Interviewer: The target is exoribonuclease R from Bacillota.

Target sequence: MQAVLNATEARKNWSEFIDDVAQNKPQFISRNNRDPFLSINMNQTKVILSKHTFNFEYEIEEDDTVTAGLEGFDLFVNAETKEQAIRELAIELVEYATEYYDNIQLYYNAPNRRDHLPFVLNVLLQEDLDGVINLIDADK

Starting minibinder: MKTFLERIRSQIQLYIYRAEVEGDRKLKAFIAQAKADGVDARELARNGTAKEQIKFVRGARRA

This is the structural model for those sequences.
């Protein structure tokens, strides 16, 4: 059973706490034995969230443009090519994830949106748009 | 399972419901502005092209 650090102890030994987390030792913390949380560095977080990817769905329109979306999300685009549709969906994902995070209480507590949180976090931890594009699984 | 186009139409209907029944002020304003610009949300859901519907859905989400 892993011990949970007291918040006061973490503050007292802040440099060591940060070094431990940065050196791949996640730290369990609570305040007065309430509301425990886990501190994990970003590289480990990326591994934990790695399966939270998006399934690309599309149809070809009569004018040969691509109408596309992501399974389980209310994001839609129309683009000239499949590749452009994927890029536009990635932009829509960044906008959605940013909105979700900036209004976390509204979205996390909304019907049918709680389960979006790990996907949102996986988007937000990407460094650029190419990283978000790589989260979109486009079946052949 | 709903077709992709049915999902887009359903999303438009949901925005109409939120504006008219739940009183969402931003969506009311968005729908009113779209109508002033010649785009009636109900008509769009029934008869609009996928492009027109997607443009509306993206605009409503950003409102």
């Amino acid at each position: 059973m892993q011990a949970v650090l007291n918040a006061t102890e973490a503050r007292k030994n802040w440099s060591e706490f940060i070094d431990d987390v940065a050196q791949n030792k996640p730290q369990f913390i609570s305040r007065n034995n309430r509301d425990p949380f886990l501190s994990i560095n970003m590289n480990q977080t990326k591994v934990i969230l790695s399966k939270h990817t998006f399934n690309f769905e599309y149809e070809i329109e009569e004018d040969d443009t691509v109408t596309a979306g992501l399974e389980g999300f209310d994001l839609f685009v129309n683009a000239e090519t499949k590749e452009q549709a994927i890029r536009e969906l990635a932009i829509e994902l960044v906008e959605y994830a940013t909105e979700y995070y900036d209004n976390i209480q509204l979205y996390y507590n909304a019907p049918n949106r709680r389960d979006h949180l790990p996907f949102v976090l996986n988007v937000l931890l990407q460094e650029d748009l190419d990283g978000v594009i790589n989260l979109i699984d486009a079946d052949k | 399972m709903k077709t992709f186009l049915e999902r887009i139409r359903s999303q438009i209907q949901l925005y109409i419901y939120r504006a008219e029944v739940e009183g969402d002020r931003k969506l009311k304003a968005f729908i009113a502005q779209a109508k002033a610009d010649g785009v009636d949300a109900r008509e769009l859901a029934r008869n609009g092209t996928a492009k027109e519907q997607i443009k509306f859905v993206r605009g409503a989400r950003r409102a």

Designer: Every structure and every effect on binding here is a computational prediction, not a measurement.

Interviewer: In the first round, do the binder swaps Leu5→Ile and Arg7→Leu weaken or strengthen binding?

Designer: They weaken predicted binding, so the starting design remains our template, the best so far. In helix 1, Leu5 only grazes the target's Glu59 and Glu61, while Arg7 forms a salt bridge with its Glu57. Losing that charge pair may be the cost, but the swaps come together and the variant has no reliable pose.

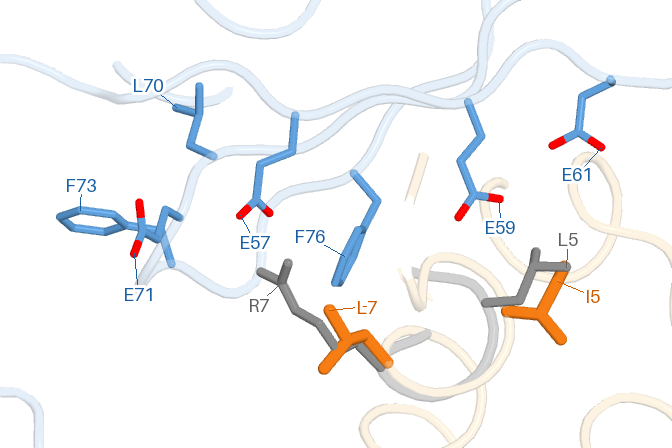
Leu5→Ile and Arg7→Leu laid onto the template's pose near target Glu57, Glu59 and Glu61, with old side chains gray, new ones orange and target residues blue. Throughout, dashed lines are the polar contacts of just the one model drawn; some don't hold up in repeat predictions, and the text doesn't count them.

Interviewer: What would you anticipate from Gln11→Arg?

Designer: A predicted decline. Gln11, in helix 1, hydrogen-bonds to the target's Asp74. Arginine might seem a natural partner for an acid, but the variant cannot be placed with confidence. Perhaps the longer side chain fits poorly.

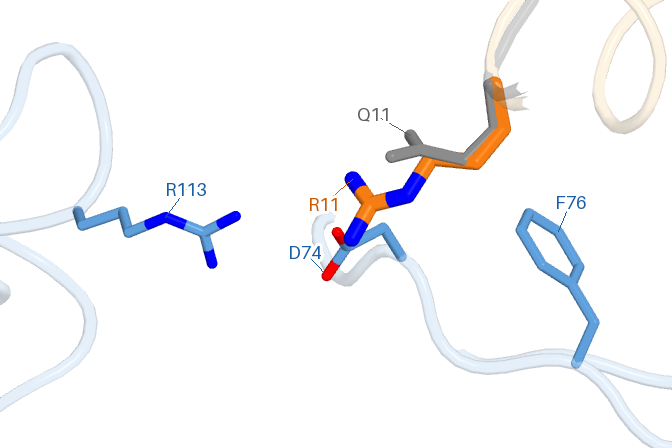
Gln11→Arg laid onto the template's pose, with target Asp74, Phe76 and Arg113.

Interviewer: How do Phe4→Trp and Arg61→Tyr affect the favourability of binding?

Designer: It is predicted to fall steeply. Phe4, in helix 1, lies against target strand residues including Thr67, Ala68 and Phe76. Arg61, in helix 4, touches the target's Leu75 and pairs with its Glu92. Extra bulk or lost charge could be responsible, but there is no trustworthy pose to consult.

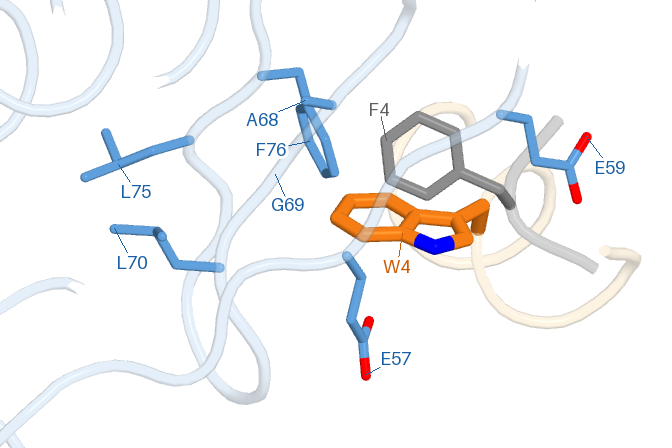
Phe4→Trp beside target Glu57, Glu59, Ala68 and Phe76.

Interviewer: Should I worry about binding with Ile8→Gln and Arg61→Tyr?

Designer: Yes, it is predicted to be far worse, again with no dependable pose. Ile8, in helix 1, rests on the target's Phe76, a ring that polar glutamine may suit less well. Tyr61 appears in both large declines, but never alone, so I cannot single it out.

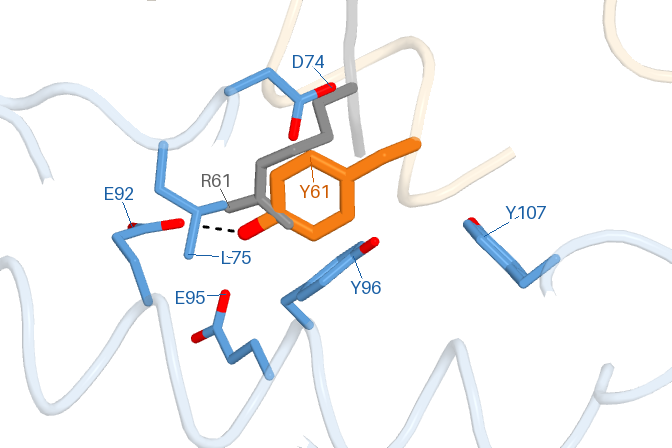
Arg61→Tyr beside target Leu75, Glu92 and Glu95.

Interviewer: Does Phe4→Leu give better affinity than the template has?

Designer: Yes, better predicted affinity, and this becomes the template. Leucine keeps contact with the target's Glu59, Thr67, Ala68 and Phe76, leaves Glu57 and Gly69, and reaches Tyr58. Elsewhere, binder Arg58 loses its salt bridge to target Glu88. A smaller, branched hydrophobic side chain may sit more comfortably on these strands than a ring.

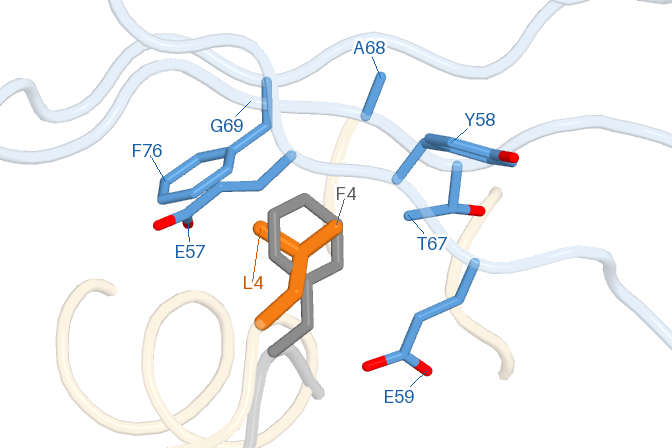
Phe4→Leu among target Tyr58, Thr67, Ala68 and Phe76.

Interviewer: Does Arg58→Glu weaken or strengthen binding?

Designer: It greatly weakens modelled binding. Arg58, in helix 4, forms a salt bridge with the target's Glu92. Glutamate puts a negative charge beside that acid, probably turning attraction into repulsion.

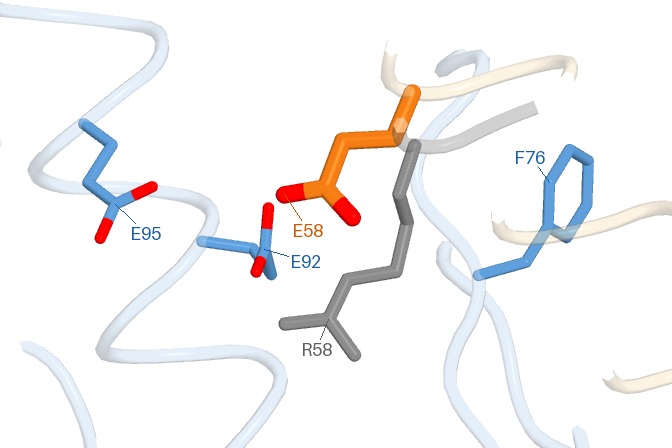
Arg58→Glu near target Phe76, Glu92 and Glu95.

Interviewer: What outcome would you expect from Leu5→Lys?

Designer: A predicted improvement, so Lys5 joins Leu4 in the template. Leucine only skims the target's Glu59, Glu61 and Thr67. Lysine lies along Glu59 and forms salt bridges with it and Glu61, apparently making use of an acidic patch that a hydrocarbon side chain cannot pair with.

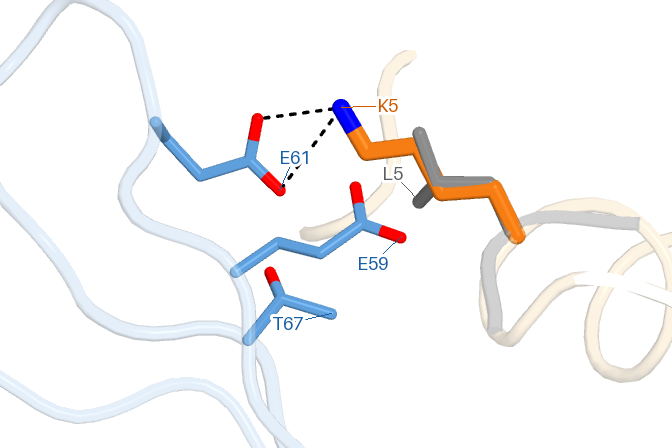
Leu5→Lys beside target Glu59, Glu61 and Thr67.

Interviewer: What does Arg7→Asn do to the favourability of binding?

Designer: It goes down in the prediction. In this template, Arg7 pairs with the target's Glu57, hydrogen-bonds to the backbone of its Leu70 and Phe73, and leans on its Phe76. Asparagine keeps only the Phe76 contact, presumably lacking the reach and charge for the rest.

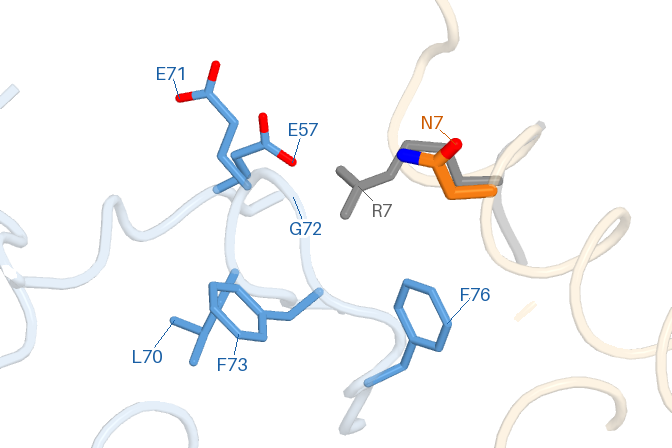
Arg7→Asn with target Glu57, Leu70, Phe73 and Phe76.

Interviewer: Is Val57→Met any cause for concern?

Designer: Yes, computed binding is much worse. Either residue touches the target's Phe76 from helix 4, and the variant even adds contacts, from binder Ala50 to target Thr67 and from binder Ile54 to target Asn78. The contacts don't explain this decline.

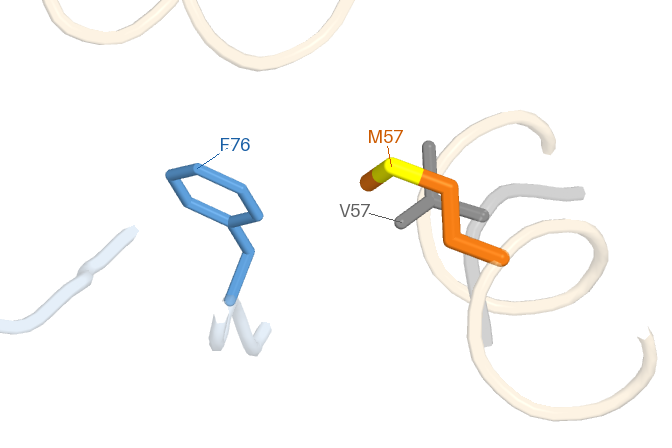
Val57→Met beside target Phe76.

Interviewer: Does Lys51→Asn improve on the template's affinity?

Designer: No, predicted affinity is poorer. At this helix 4 position, asparagine still touches the target's Asn78 but gives up the salt bridge to its Asp63. New hydrogen bonds, a backbone one between binder Leu4 and target Glu59 and another between binder Tyr15 and target Asp74, apparently don't compensate.

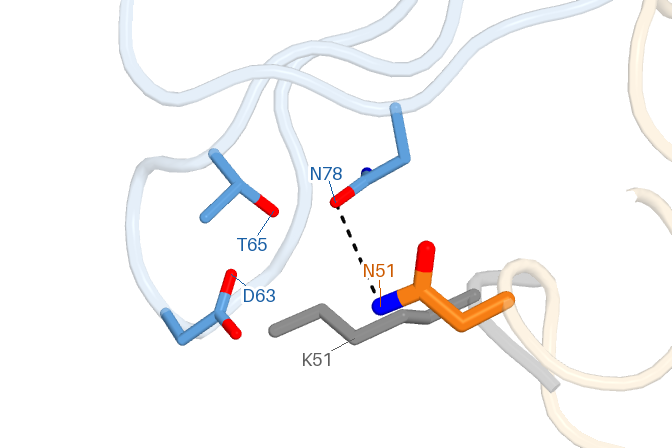
Lys51→Asn near target Asp63, Thr65 and Asn78.

Interviewer: Is binding weaker or stronger with Gln11→Asn?

Designer: Neither; it is predicted to hold about steady, and the template keeps Gln11. Glutamine here simply rests against the target's Asp74. Asparagine adds a hydrogen bond to it and touches target Phe76, while binder Ile54 reaches target Asn78. A busier interface need not be a better one.

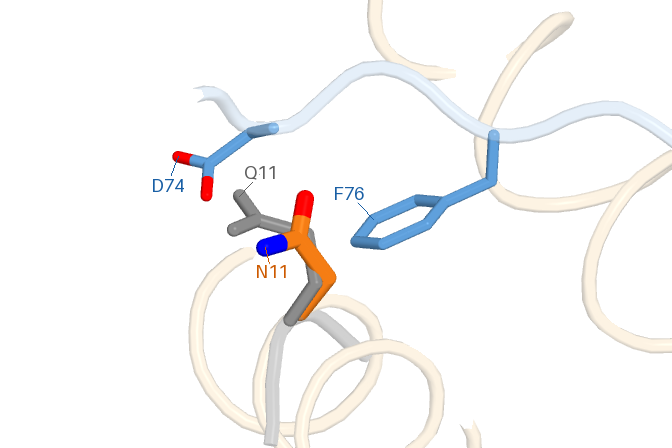
Gln11→Asn beside target Asp74 and Phe76.

Interviewer: What would you anticipate from Ile54→Val together with Arg61→Lys?

Designer: An improvement in modelled binding, and both enter the template. In helix 4, Val54 retains isoleucine's contacts with the target's Phe76 and Val77. Lys61 drops the salt bridge to target Glu92 and only brushes Asp74 and Leu75. Binder Ala50 and Arg58 gain contact with target Thr67 and Val77 respectively, while binder Leu4 leaves target Glu59. The helix may settle more favourably, but neither swap can take the credit alone.

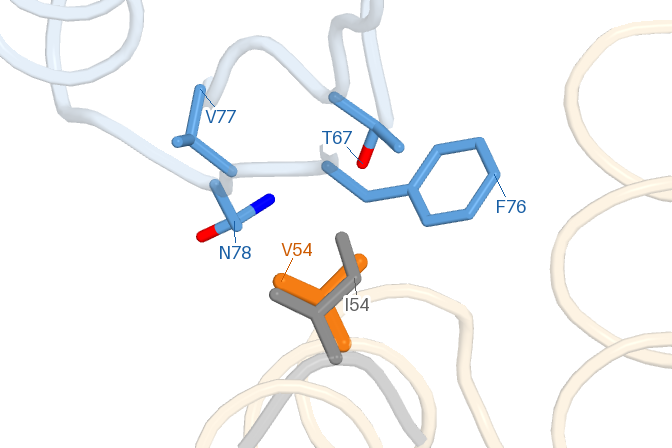
Ile54→Val among target Thr67, Phe76, Val77 and Asn78.

Interviewer: On this template, how does Arg58→Glu affect the favourability of binding?

Designer: It is predicted to drop sharply. Arg58 now lies against the target's Val77 and pairs with its Glu88 and Glu92. Glutamate forfeits those contacts and again sits close to Glu92, which supports the idea of charge repulsion.

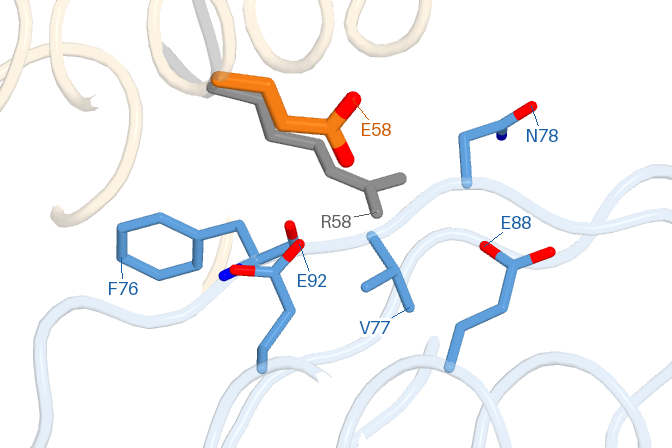
Arg58→Glu near target Val77, Glu88 and Glu92.

Interviewer: Should I be worried about Leu4→Tyr with Arg58→Val?

Designer: Yes, binding is expected to worsen greatly, and the variant's placement is uncertain. Tyrosine returns a ring to where leucine outperformed phenylalanine, and valine cannot form Arg58's salt bridges. Either could hurt, and this round doesn't separate them.

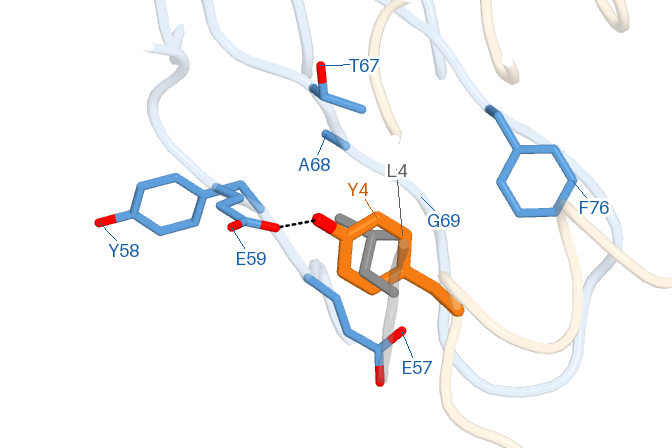
Leu4→Tyr among target Tyr58, Thr67, Ala68 and Phe76.

Interviewer: Does Ala50→Leu give better affinity than the template?

Designer: No, far poorer predicted affinity. Ala50, in helix 4, sits against the target's Thr67. Leucine also reaches target Glu61, which loses its salt bridge to binder Lys5. I infer that the added bulk intrudes on that charge pair.

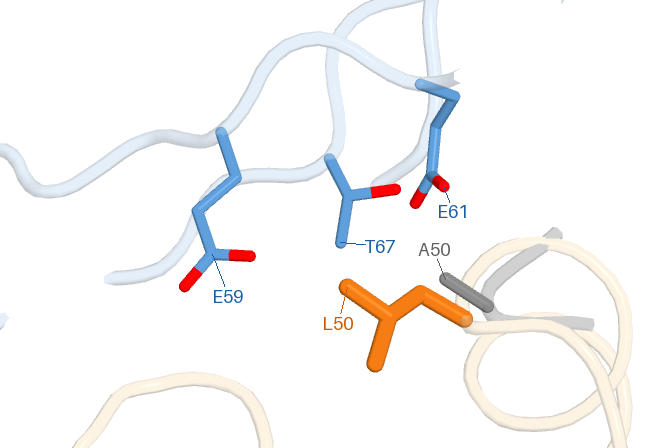
Ala50→Leu beside target Glu59, Glu61 and Thr67.

Interviewer: Does Arg7→Ile weaken or strengthen binding?

Designer: It weakens predicted binding by a large margin. Like asparagine, isoleucine still meets the target's Phe76 but loses the Glu57 salt bridge and the backbone hydrogen bonds to Leu70 and Phe73. Binder Leu4, Val57 and Lys61 gain some packing, while Arg58 leaves target Val77. Hydrophobic contact seems no substitute for arginine's polar network.

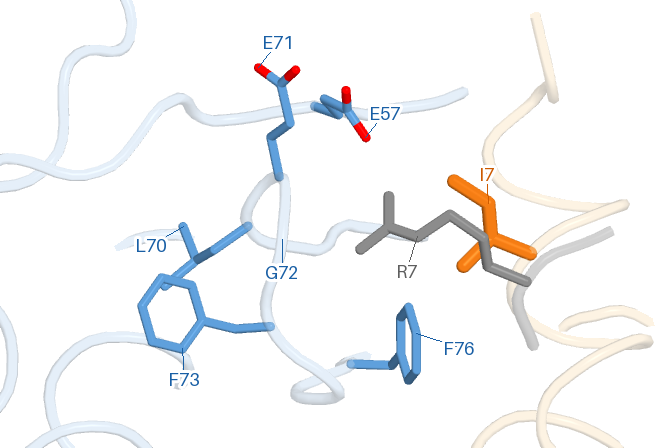
Arg7→Ile with target Glu57, Leu70, Phe73 and Phe76.

Interviewer: Which design ranks best overall?

Designer: The one carrying Phe4→Leu, Leu5→Lys, Ile54→Val and Arg61→Lys. Its predicted binding is far better than the starting design's, and its interface is modelled with confidence.

Its sequence: MKTLKERIRSQIQLYIYRAEVEGDRKLKAFIAQAKADGVDARELARNGTAKEQVKFVRGAKRA

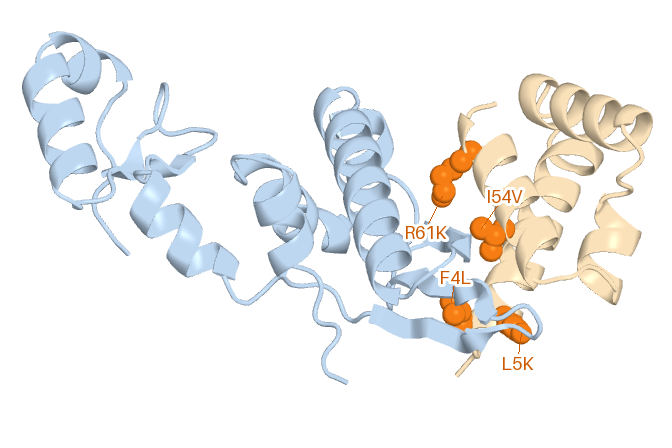
The whole complex, with the target pale blue, the binder pale orange and the side chains that differ from the start as orange spheres.

Interviewer: So what does this target want from a binder?

Designer: The predictions favor a compact hydrophobic centre bordered by positive charge. Binder Leu4, Ile8 and Val54 gather on the target's Phe76 and the strands around it, with leucine preferred to phenylalanine at position 4 and a small alanine at 50 against target Thr67.

Around that centre, they favor basic binder residues facing the target's acids: Lys5 for Glu59 and Glu61, Arg7 for Glu57 and the nearby backbone, and Arg58 for Glu88 and Glu92. Binder Arg62 also pairs with Glu92, though no swap tests it. Lysine is preferred to asparagine at 51, even though its salt bridge is absent from the best design. Position 61 can do without a salt bridge, at least alongside Val54, and position 11 accepts glutamine or asparagine.

The predictions argue against an acid at 58, shorter uncharged residues at 7, leucine at 50 and methionine at 57. Arginine at 11 also fares worse, so positive charge seems to help only where the side chain suits the site.